Designing a minibinder for a Fibrisoma thioredoxin-like protein

The target is a thioredoxin-like fold domain-containing protein from Fibrisoma, possibly a single domain of it: MVELIEFGDFMCPGCRKARQPLLAILSRFDSQVNYRYRHFPNRQQSESWLAAVAVEAARRQGKFWPMYHSLFAQRSLCLDNLSALAVQLGLDVNRFLDDLQDERVYHRIEDDQRAGLLLEVSTTPTLVIDGLRFHGGLTQARLIPLIRQHIRRTTAPVLDTVNRSTGQVHWGDTVQ

The starting binder: GMSPEQREKLKKYLNAIIMASKKAGLTPEQTVQKMREETARFIRVHGIKIIEDAQEILREKIEGFLADVARAAQ

Structure prediction before any mutation:
């Protein structure tokens, strides 16, 4: 299984433009790719932080992916729009609003940002495929061959030479 | 005026704006401007009847935020 990490920002024009192409690629590979979204909110853009906090607040109520999709579809953030999304998704609205100002929620976003900085992420969106940063535009023509190459390496039989009277070692699966 | 529920929602949202603005590296002046913009948007949606209540909440939040900034600078 290939690990695909996106460092993203819900308010970033590039991330919003890449959303449908990326989702189409993920649908093509389905269970062969483990997709994770990690936050990399832009400097001087409080809306980027608010969107990241909103999806993490929704995660605390089991609604990360529904809120993820809703936030990429939103054109702007305001109290009324966020409240309406919380109602639409069946969230406890008062708890949701409390979590928007909860420092613990911000810690998850800060952890993602630090991970991105350690991988030398400087712009969004940035894809990391099996630990290697992908450079260039997020197009099917560029990503599909690369993902297929990584899938072949991940699922290829691993031949272990074990010189033991009783033991065997098996590789071929990713650690959970 | 504003219902107690609307009042609490605006207060919580302004607190969220303060926290998000700090993490984004906005200056205190930029943060106050964002708070003003979002309060004006809230007033526009909910009408003139809530203006005085919403402006009072905004004033209290700005004053508290600037006091916190002053303490952190010492």
């Amino acid at each position: 299984m290939v690990e695909l990490i996106e460092f993203g920002d819900f308010m970033c024009p590039g991330c919003r433009k890449a959303r449908q192409p990326l989702l189409a690629i993920l649908s093509r590979f389905d269970s062969q790719v483990n997709y994770r979204y990690r936050h990399f909110p832009n400097r001087q853009q409080s809306e980027s932080w608010l969107a990241a906090v909103a999806v993490e607040a929704a995660r605390r109520q089991g609604k990360f992916w529904p809120m993820y999709h809703s936030l990429f579809a939103q054109r702007s953030l305001c109290l009324d729009n966020l409240s309406a999304l919380a109602v639409q998704l069946g969230l406890d609205v008062n708890r949701f609003l409390d979590d928007l100002q909860d420092e613990r929620v911000y810690h998850r976003i800060e952890d993602d940002q630090r991970a991105g900085l350690l991988l030398e992420v400087s712009t969004t969106p940035t894809l990391v495929i099996d630990g290697l940063r992908f450079h260039g535009g997020l197009t099917q023509a560029r990503l599909i061959p690369l993902i297929r190459q990584h899938i072949r390496r991940t699922t290829a039989p691993v031949l272990d030479t074990v010189n033991r009277s009783t033991g065997q070692v098996h590789w071929g699966d990713t650690v959970q | 005026g504003m219902s107690p529920e609307q009042r609490e929602k605006l207060k919580k949202y302004l607190n969220a704006i303060i926290m998000a603005s700090k993490k984004a590296g906005l200056t205190p002046e930029q943060t106050v401007q964002k708070m003003r913009e979002e309060t004006a948007r809230f007033i526009r949606v909910h009408g003139i009847k809530i203006i005085e209540d919403a402006q009072e909440i905004l004033r209290e939040k700005i004053e508290g935020f600037l006091a916190d900034v002053a303490r952190a600078a010492q």

Every structure and binding effect described here is a computational prediction, not a measurement.

What happens when the binder takes K9R and A16E? In its first helix, Lys9 lies against target Leu79 and Leu97, while Ala16 touches target Leu100 and forms a backbone hydrogen bond to Tyr106. Predicted binding is much weaker, with no reliable pose. Arginine resembles lysine, so the likelier problem is a charged glutamate pressed against a hydrophobic surface.

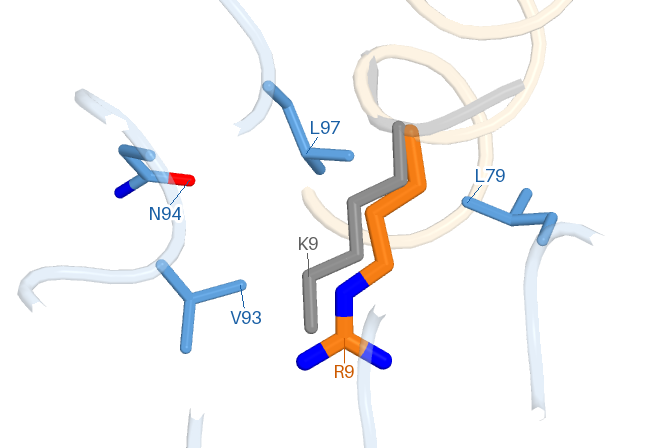
K9R overlaid on the baseline pose near Leu79 and Leu97, with the old side chain gray, the new one orange and target residues blue. Throughout, dashed lines are the polar contacts of just the one model drawn; the discussion ignores those that don't recur across predictions.

Would A16Q with L26F behave differently? Ala16 sits on target Leu100, and Leu26, in the loop after the binder's first helix, touches target Gln44. Again predicted binding is far weaker and the placement uncertain. Both substitutions add bulk, so crowding is plausible at either site.

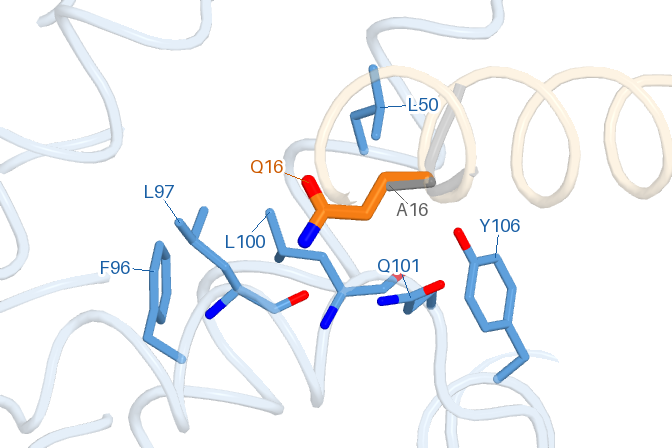
A16Q overlaid on the baseline pose near target Leu100 and Tyr106.

How about I17Q, K23Y and G64N together? Ile17 only grazes target Leu50. Lys23 lies along target Trp49 and Tyr106 and forms salt bridges with Glu103 and Glu110. Gly64, in the third helix, has no lasting target contact.

Predicted binding is much stronger, and this variant becomes the baseline. Gln17 hydrogen-bonds to target Ser46. Tyr23 gives up the salt bridges but rests against target Trp49, Tyr106, His107 and Glu110, with hydrogen bonds to His107 and, through backbone, Trp49. Asn64 stays off the interface. A ring probably suits this aromatic patch, though no substitution can be credited alone.

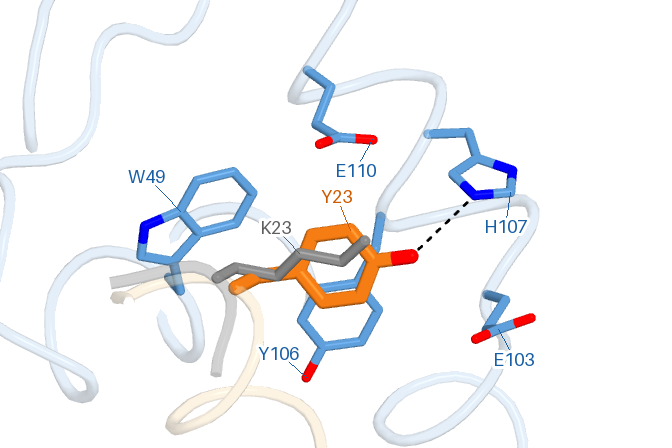
K23Y among target Trp49, Tyr106, His107 and Glu110.

What do Y13F and R41Q do? Binder Tyr13 contacts target Leu79, Asp80, Ser83 and Leu97, hydrogen-bonding to Asp80, while Arg41 in the second helix touches target Cys78. The pair makes predicted binding far weaker and leaves no dependable pose. Shortening Arg41 may cost a useful contact, but the two effects cannot be separated here.

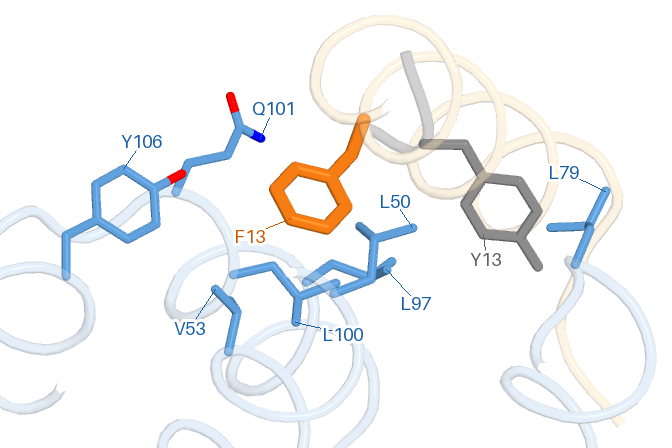
Y13F with target Leu50, Leu79, Leu97 and Leu100.

Can the binder accept Y23R and E38R? Tyr23 occupies the target's aromatic patch, and Glu38 in the second helix touches target Leu79. Predicted binding is much weaker, without a settled pose. Although arginine could in principle pair with the target's glutamates, losing the ring or reversing the charge at position 38 may outweigh that.

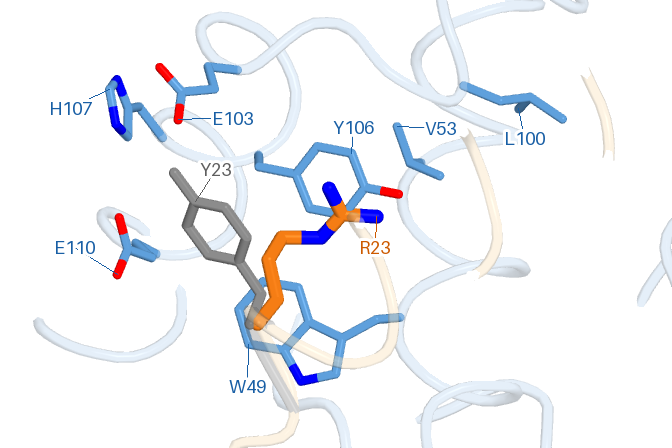
Y23R overlaid on the baseline pose near target Trp49, Tyr106 and Glu110.

What follows from N15Y, A16E and E38P? Binder Asn15 hydrogen-bonds to target Gln101, while Ala16 and Glu38 touch target Leu100 and Leu79, respectively. The result is far weaker predicted binding and no trustworthy complex. Proline lacks the backbone NH a helix needs, and glutamate may again crowd position 16.

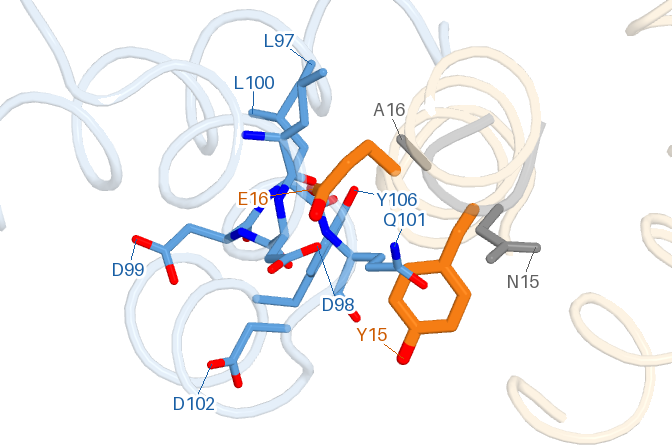
N15Y and A16E overlaid on the baseline pose near target Leu100, Gln101 and Tyr106.

How does K9R fare alongside E38Q? Binder Lys9 now only brushes target Ser83 and Leu97, and Glu38 rests on target Leu79. Predicted binding is stronger, and both substitutions join the baseline. Arg9 settles against target Leu97, while Gln38 keeps the Leu79 contact. Arginine's reach may help, as may removing a negative charge near target Asp80. The result also points to A16E as the problem in the first variant.

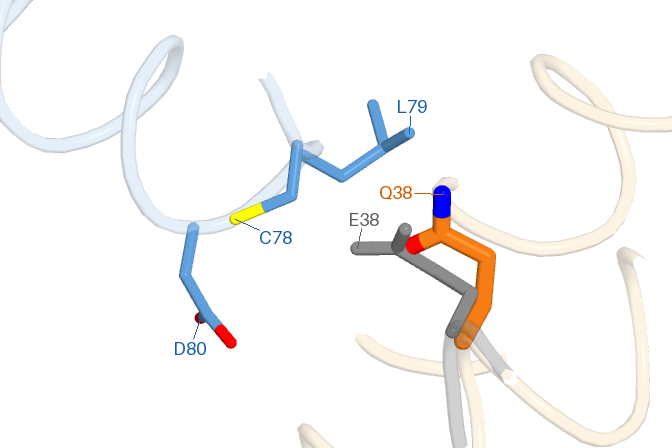
E38Q beside target Cys78, Leu79 and Asp80.

What if R9Y, Q17E and K34E come together? Arg9 touches target Leu97, Gln17 hydrogen-bonds to target Ser46, and Lys34 in the second helix forms a salt bridge with target Glu47. Predicted binding is much weaker.

Tyr9 touches more of the target (Ser83, Val93 and Leu97), and Glu17 keeps its hydrogen bond. However, Glu34 loses the salt bridge, and binder Ala24 and Gly25 lose their backbone hydrogen bonds to target Gln44. Two new negative charges near target Glu47 may push this end of the binder away.

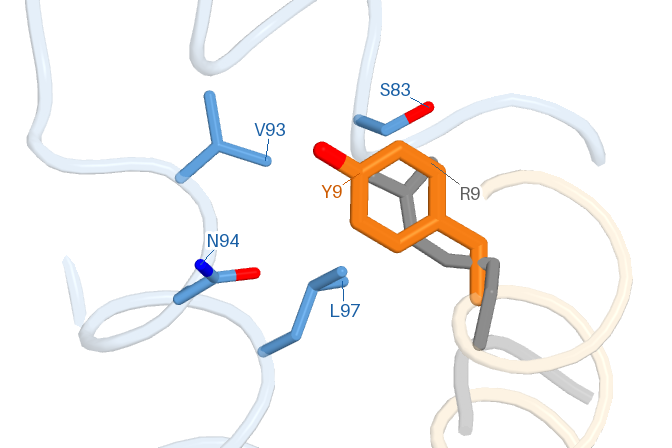
R9Y with target Ser83, Val93, Asn94 and Leu97.

What does Y13F do when paired with R59G? Tyr13 lies against target Leu79 and Leu97 and hydrogen-bonds to Asp80 and Ser83. Arg59, in the third helix, makes no consistent target contact. This time predicted binding is stronger, and the variant is the new baseline.

Phe13 nestles among target Cys78, Leu79, Leu82 and Leu100, while Gly59 remains off the interface. Binder Arg9 adds contacts with target Leu79 and Val93 and a hydrogen bond to Asn94, though Lys34 loses its salt bridge. Without a hydroxyl, the ring probably fits the hydrophobic pocket better, although R59G could contribute indirectly. Suspicion for the earlier Y13F result now falls on R41Q.

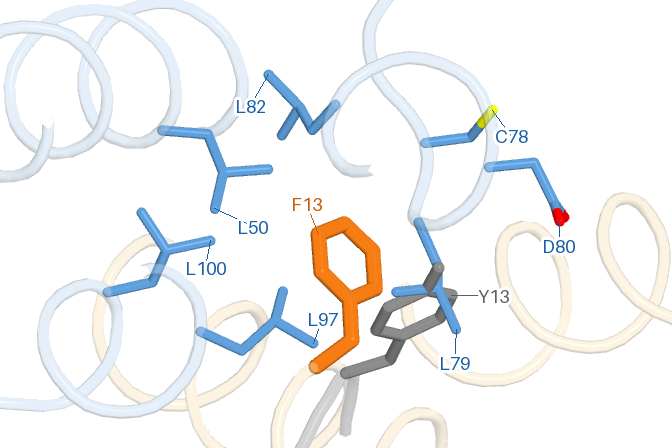
Y13F among target Cys78, Leu79, Leu82 and Leu100.

Where do F13M and N15D lead? Phe13 fills the target's leucine pocket, and Asn15 hydrogen-bonds to target Gln101. Predicted binding is far weaker, and no pose stands out. Flexible methionine may fill the pocket less well than a ring, and aspartate adds negative charge near an already acidic stretch of the target.

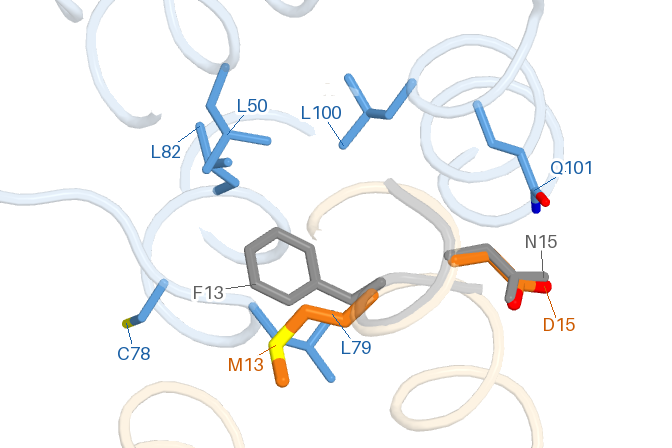
F13M and N15D overlaid on the baseline pose near target Leu79, Leu82 and Gln101.

And R9N with F13L? Arg9 spans target Leu79, Val93, Asn94 and Leu97, beside Phe13 in its pocket. Here predicted binding is weaker. Asn9 retains only target Leu97, and Leu13 touches target Leu79 and Leu97 but misses Cys78, Leu82 and Leu100. Both side chains seem too short to cover the same surface.

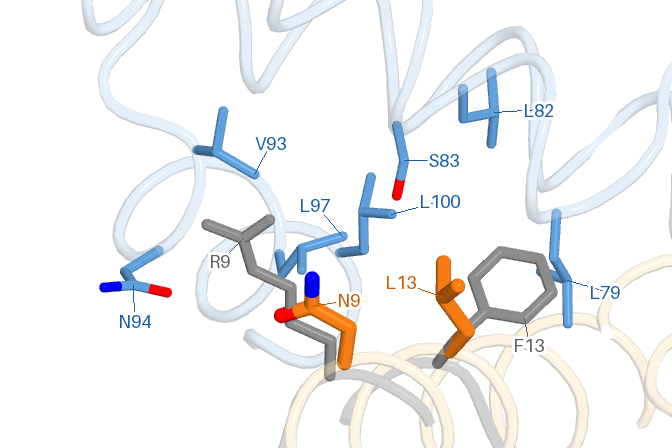
F13L and R9N with target Leu79, Leu82, Asn94 and Leu97.

Is there room for A16S and L26R? Ala16 touches target Leu100, and Leu26 touches target Gln44. Predicted binding is much weaker, with the binder's position unresolved. Serine is small, but its hydroxyl may be unwelcome against leucine. Arginine could also disturb the binder's loop.

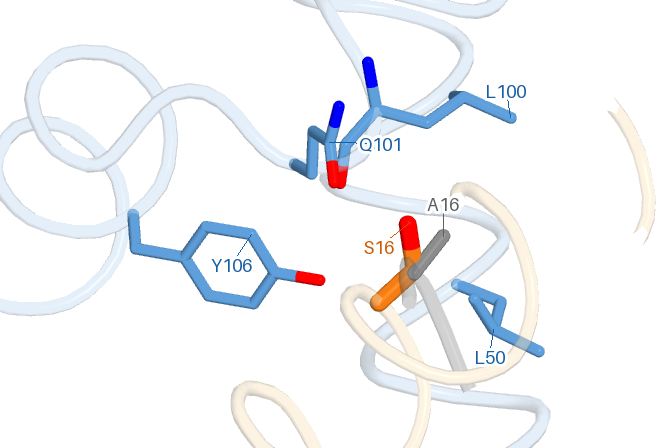
A16S near target Leu50, Leu100 and Tyr106.

What comes of K12E, Y23L and F42Y? Binder Lys12 touches target Leu97 and forms a salt bridge with Asp98. Tyr23 lies against target Trp49, Tyr106 and Glu110, and Phe42 against target Leu79. The variant has far weaker predicted binding and no credible pose. Repulsion between Glu12 and target Asp98, loss of the ring at 23, or a new hydroxyl beside target Leu79 could each contribute.

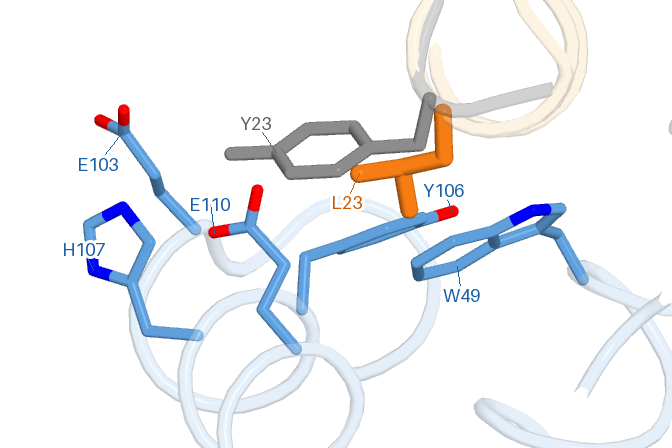
Y23L overlaid on the baseline pose near target Trp49, Tyr106 and Glu110.

How does the binder respond to A16L and A24D? Ala16 meets target Leu100, while Ala24 sits against target Gln44 and Ser46, sharing a backbone-to-backbone hydrogen bond with Gln44. Predicted binding is much weaker, and the pose is uncertain. Even a hydrophobic side chain may be too large at 16, and aspartate brings bulk and charge close to the target's backbone.

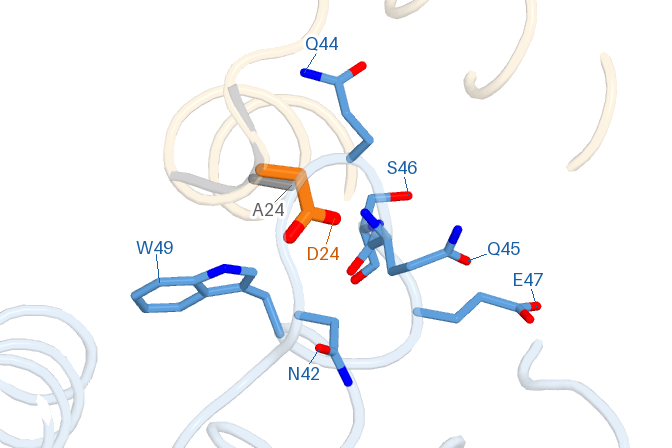
A24D overlaid on the baseline pose near target Gln44, Ser46 and Glu47.

What is the effect of S21P and V45S? Binder Ser21 hardly reaches target Ser46, and Val45 in the second helix rests against target Asp80. Predicted binding turns out far weaker, with no reliable placement. Proline probably distorts the first helix, which carries most of the interface, while serine offers less packing surface than valine.

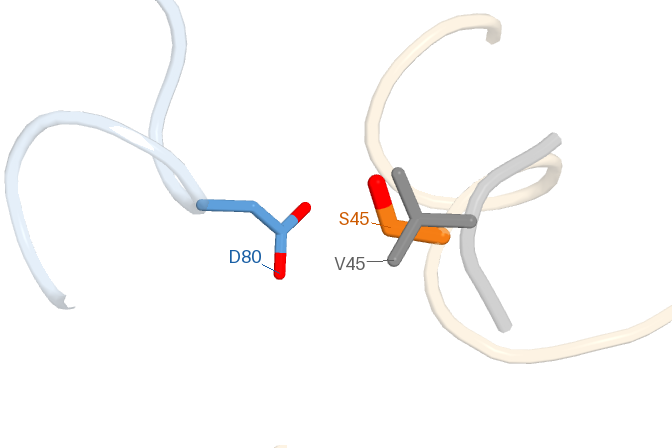
V45S overlaid on the baseline pose beside target Asp80.

What about F13D, N15R and S21E? Phe13 sits in the target's leucine pocket, Asn15 bonds to target Gln101, and Ser21 skims target Ser46. Predicted binding is much weaker, and no convincing complex emerges. The clearest suspect is Asp13, since burying a charge among leucines is costly.

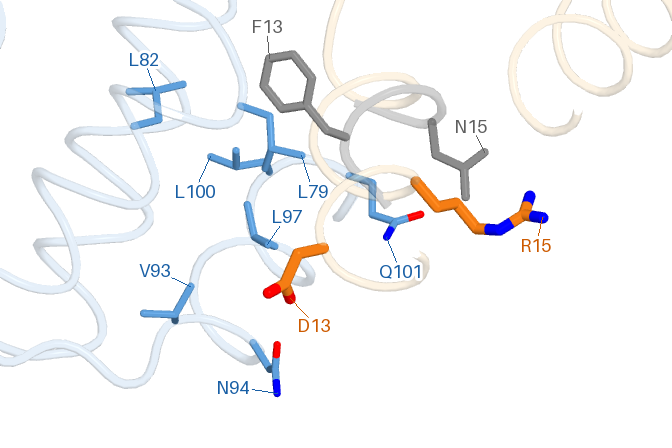
F13D and N15R overlaid on the baseline pose near target Leu79, Leu100 and Gln101.

Does F13D act differently with R41N? Phe13 occupies the same pocket, and Arg41 now touches target Cys78, forms a salt bridge with Glu47 and hydrogen-bonds to the Leu77 backbone. Once more predicted binding is far weaker, without a clear pose. Besides the likely cost of Asp13, short, neutral asparagine is unlikely to reproduce arginine's interactions.

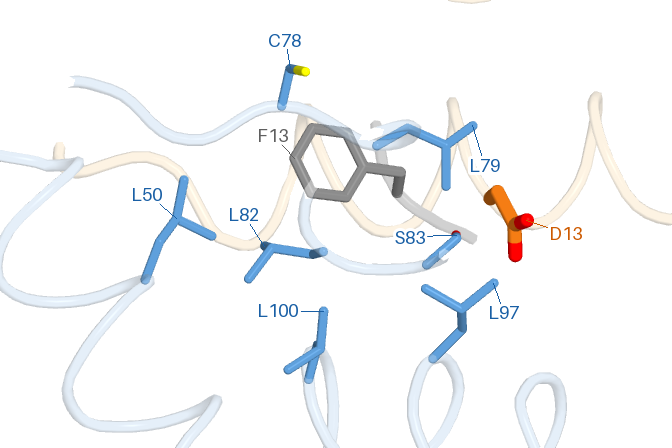
F13D overlaid on the baseline pose among target Cys78, Leu79, Leu82 and Leu100.

What do L10Y, A24E and L26I bring? Leu10 touches target Leu79, Ala24 touches target Gln44 and Ser46, and Leu26 also meets Gln44. Predicted binding is much weaker. Tyr10 keeps its contact, but Glu24 trades the Gln44 backbone bond for contact with target Trp49, and Ile26 loses its hold on the target. Binder Gln17 also loses its bond to target Ser46. The binder's helix end and loop apparently no longer fit the surface around target Gln44.

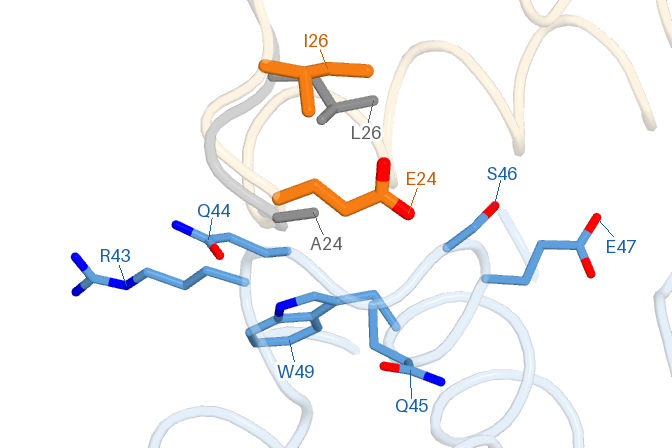
A24E and L26I near target Gln44, Ser46 and Trp49.

The best design overall carries K9R, Y13F, I17Q, K23Y, E38Q, R59G and G64N. Its predicted binding is much stronger than that of the starting binder, and its interface is modelled with confidence.

Its sequence: GMSPEQRERLKKFLNAQIMASKYAGLTPEQTVQKMREQTARFIRVHGIKIIEDAQEILGEKIENFLADVARAAQ

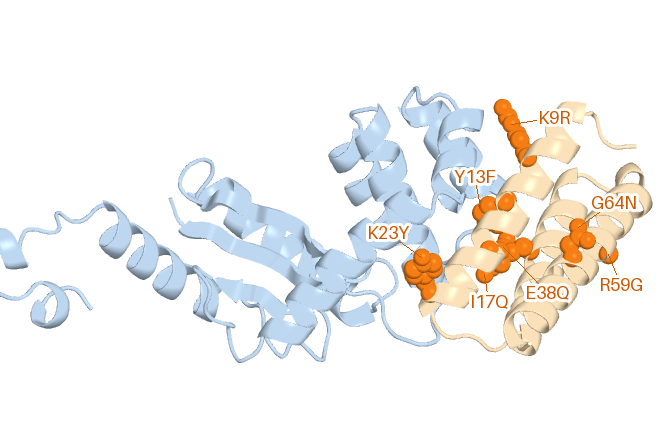
The whole final complex, with the target pale blue, the binder pale orange and side chains that differ from the start as orange spheres.

The predictions favor a binder whose first helix joins two nonpolar patches of the target. Phenylalanine at binder position 13 suits the pocket of Cys78, Leu79, Leu82 and Leu100, and tyrosine at 23 suits the surface of Trp49 and Tyr106. Small alanines at 16, 20 and 24 appear to let the helix lie close, with Ala24, Gly25 and Leu26 fitting against target Gln44.

Around this core, the favored polar pairs, binder first, are Arg9 with Asn94, Lys12 with Asp98, Asn15 with Gln101 and Gln17 with Ser46. From the second helix, Gln38 and Arg41 bond to the target's Leu77 backbone, Arg41 also pairs with target Glu47, and Phe42 covers target Leu79.

The predictions argue against larger or polar residues at 16, smaller or charged ones at 13, losing the ring at 23, shortening Arg41, proline within the helices, and acidic residues at 12, 24 or 34. Because every variant combines substitutions, these preferences for individual positions remain inferences.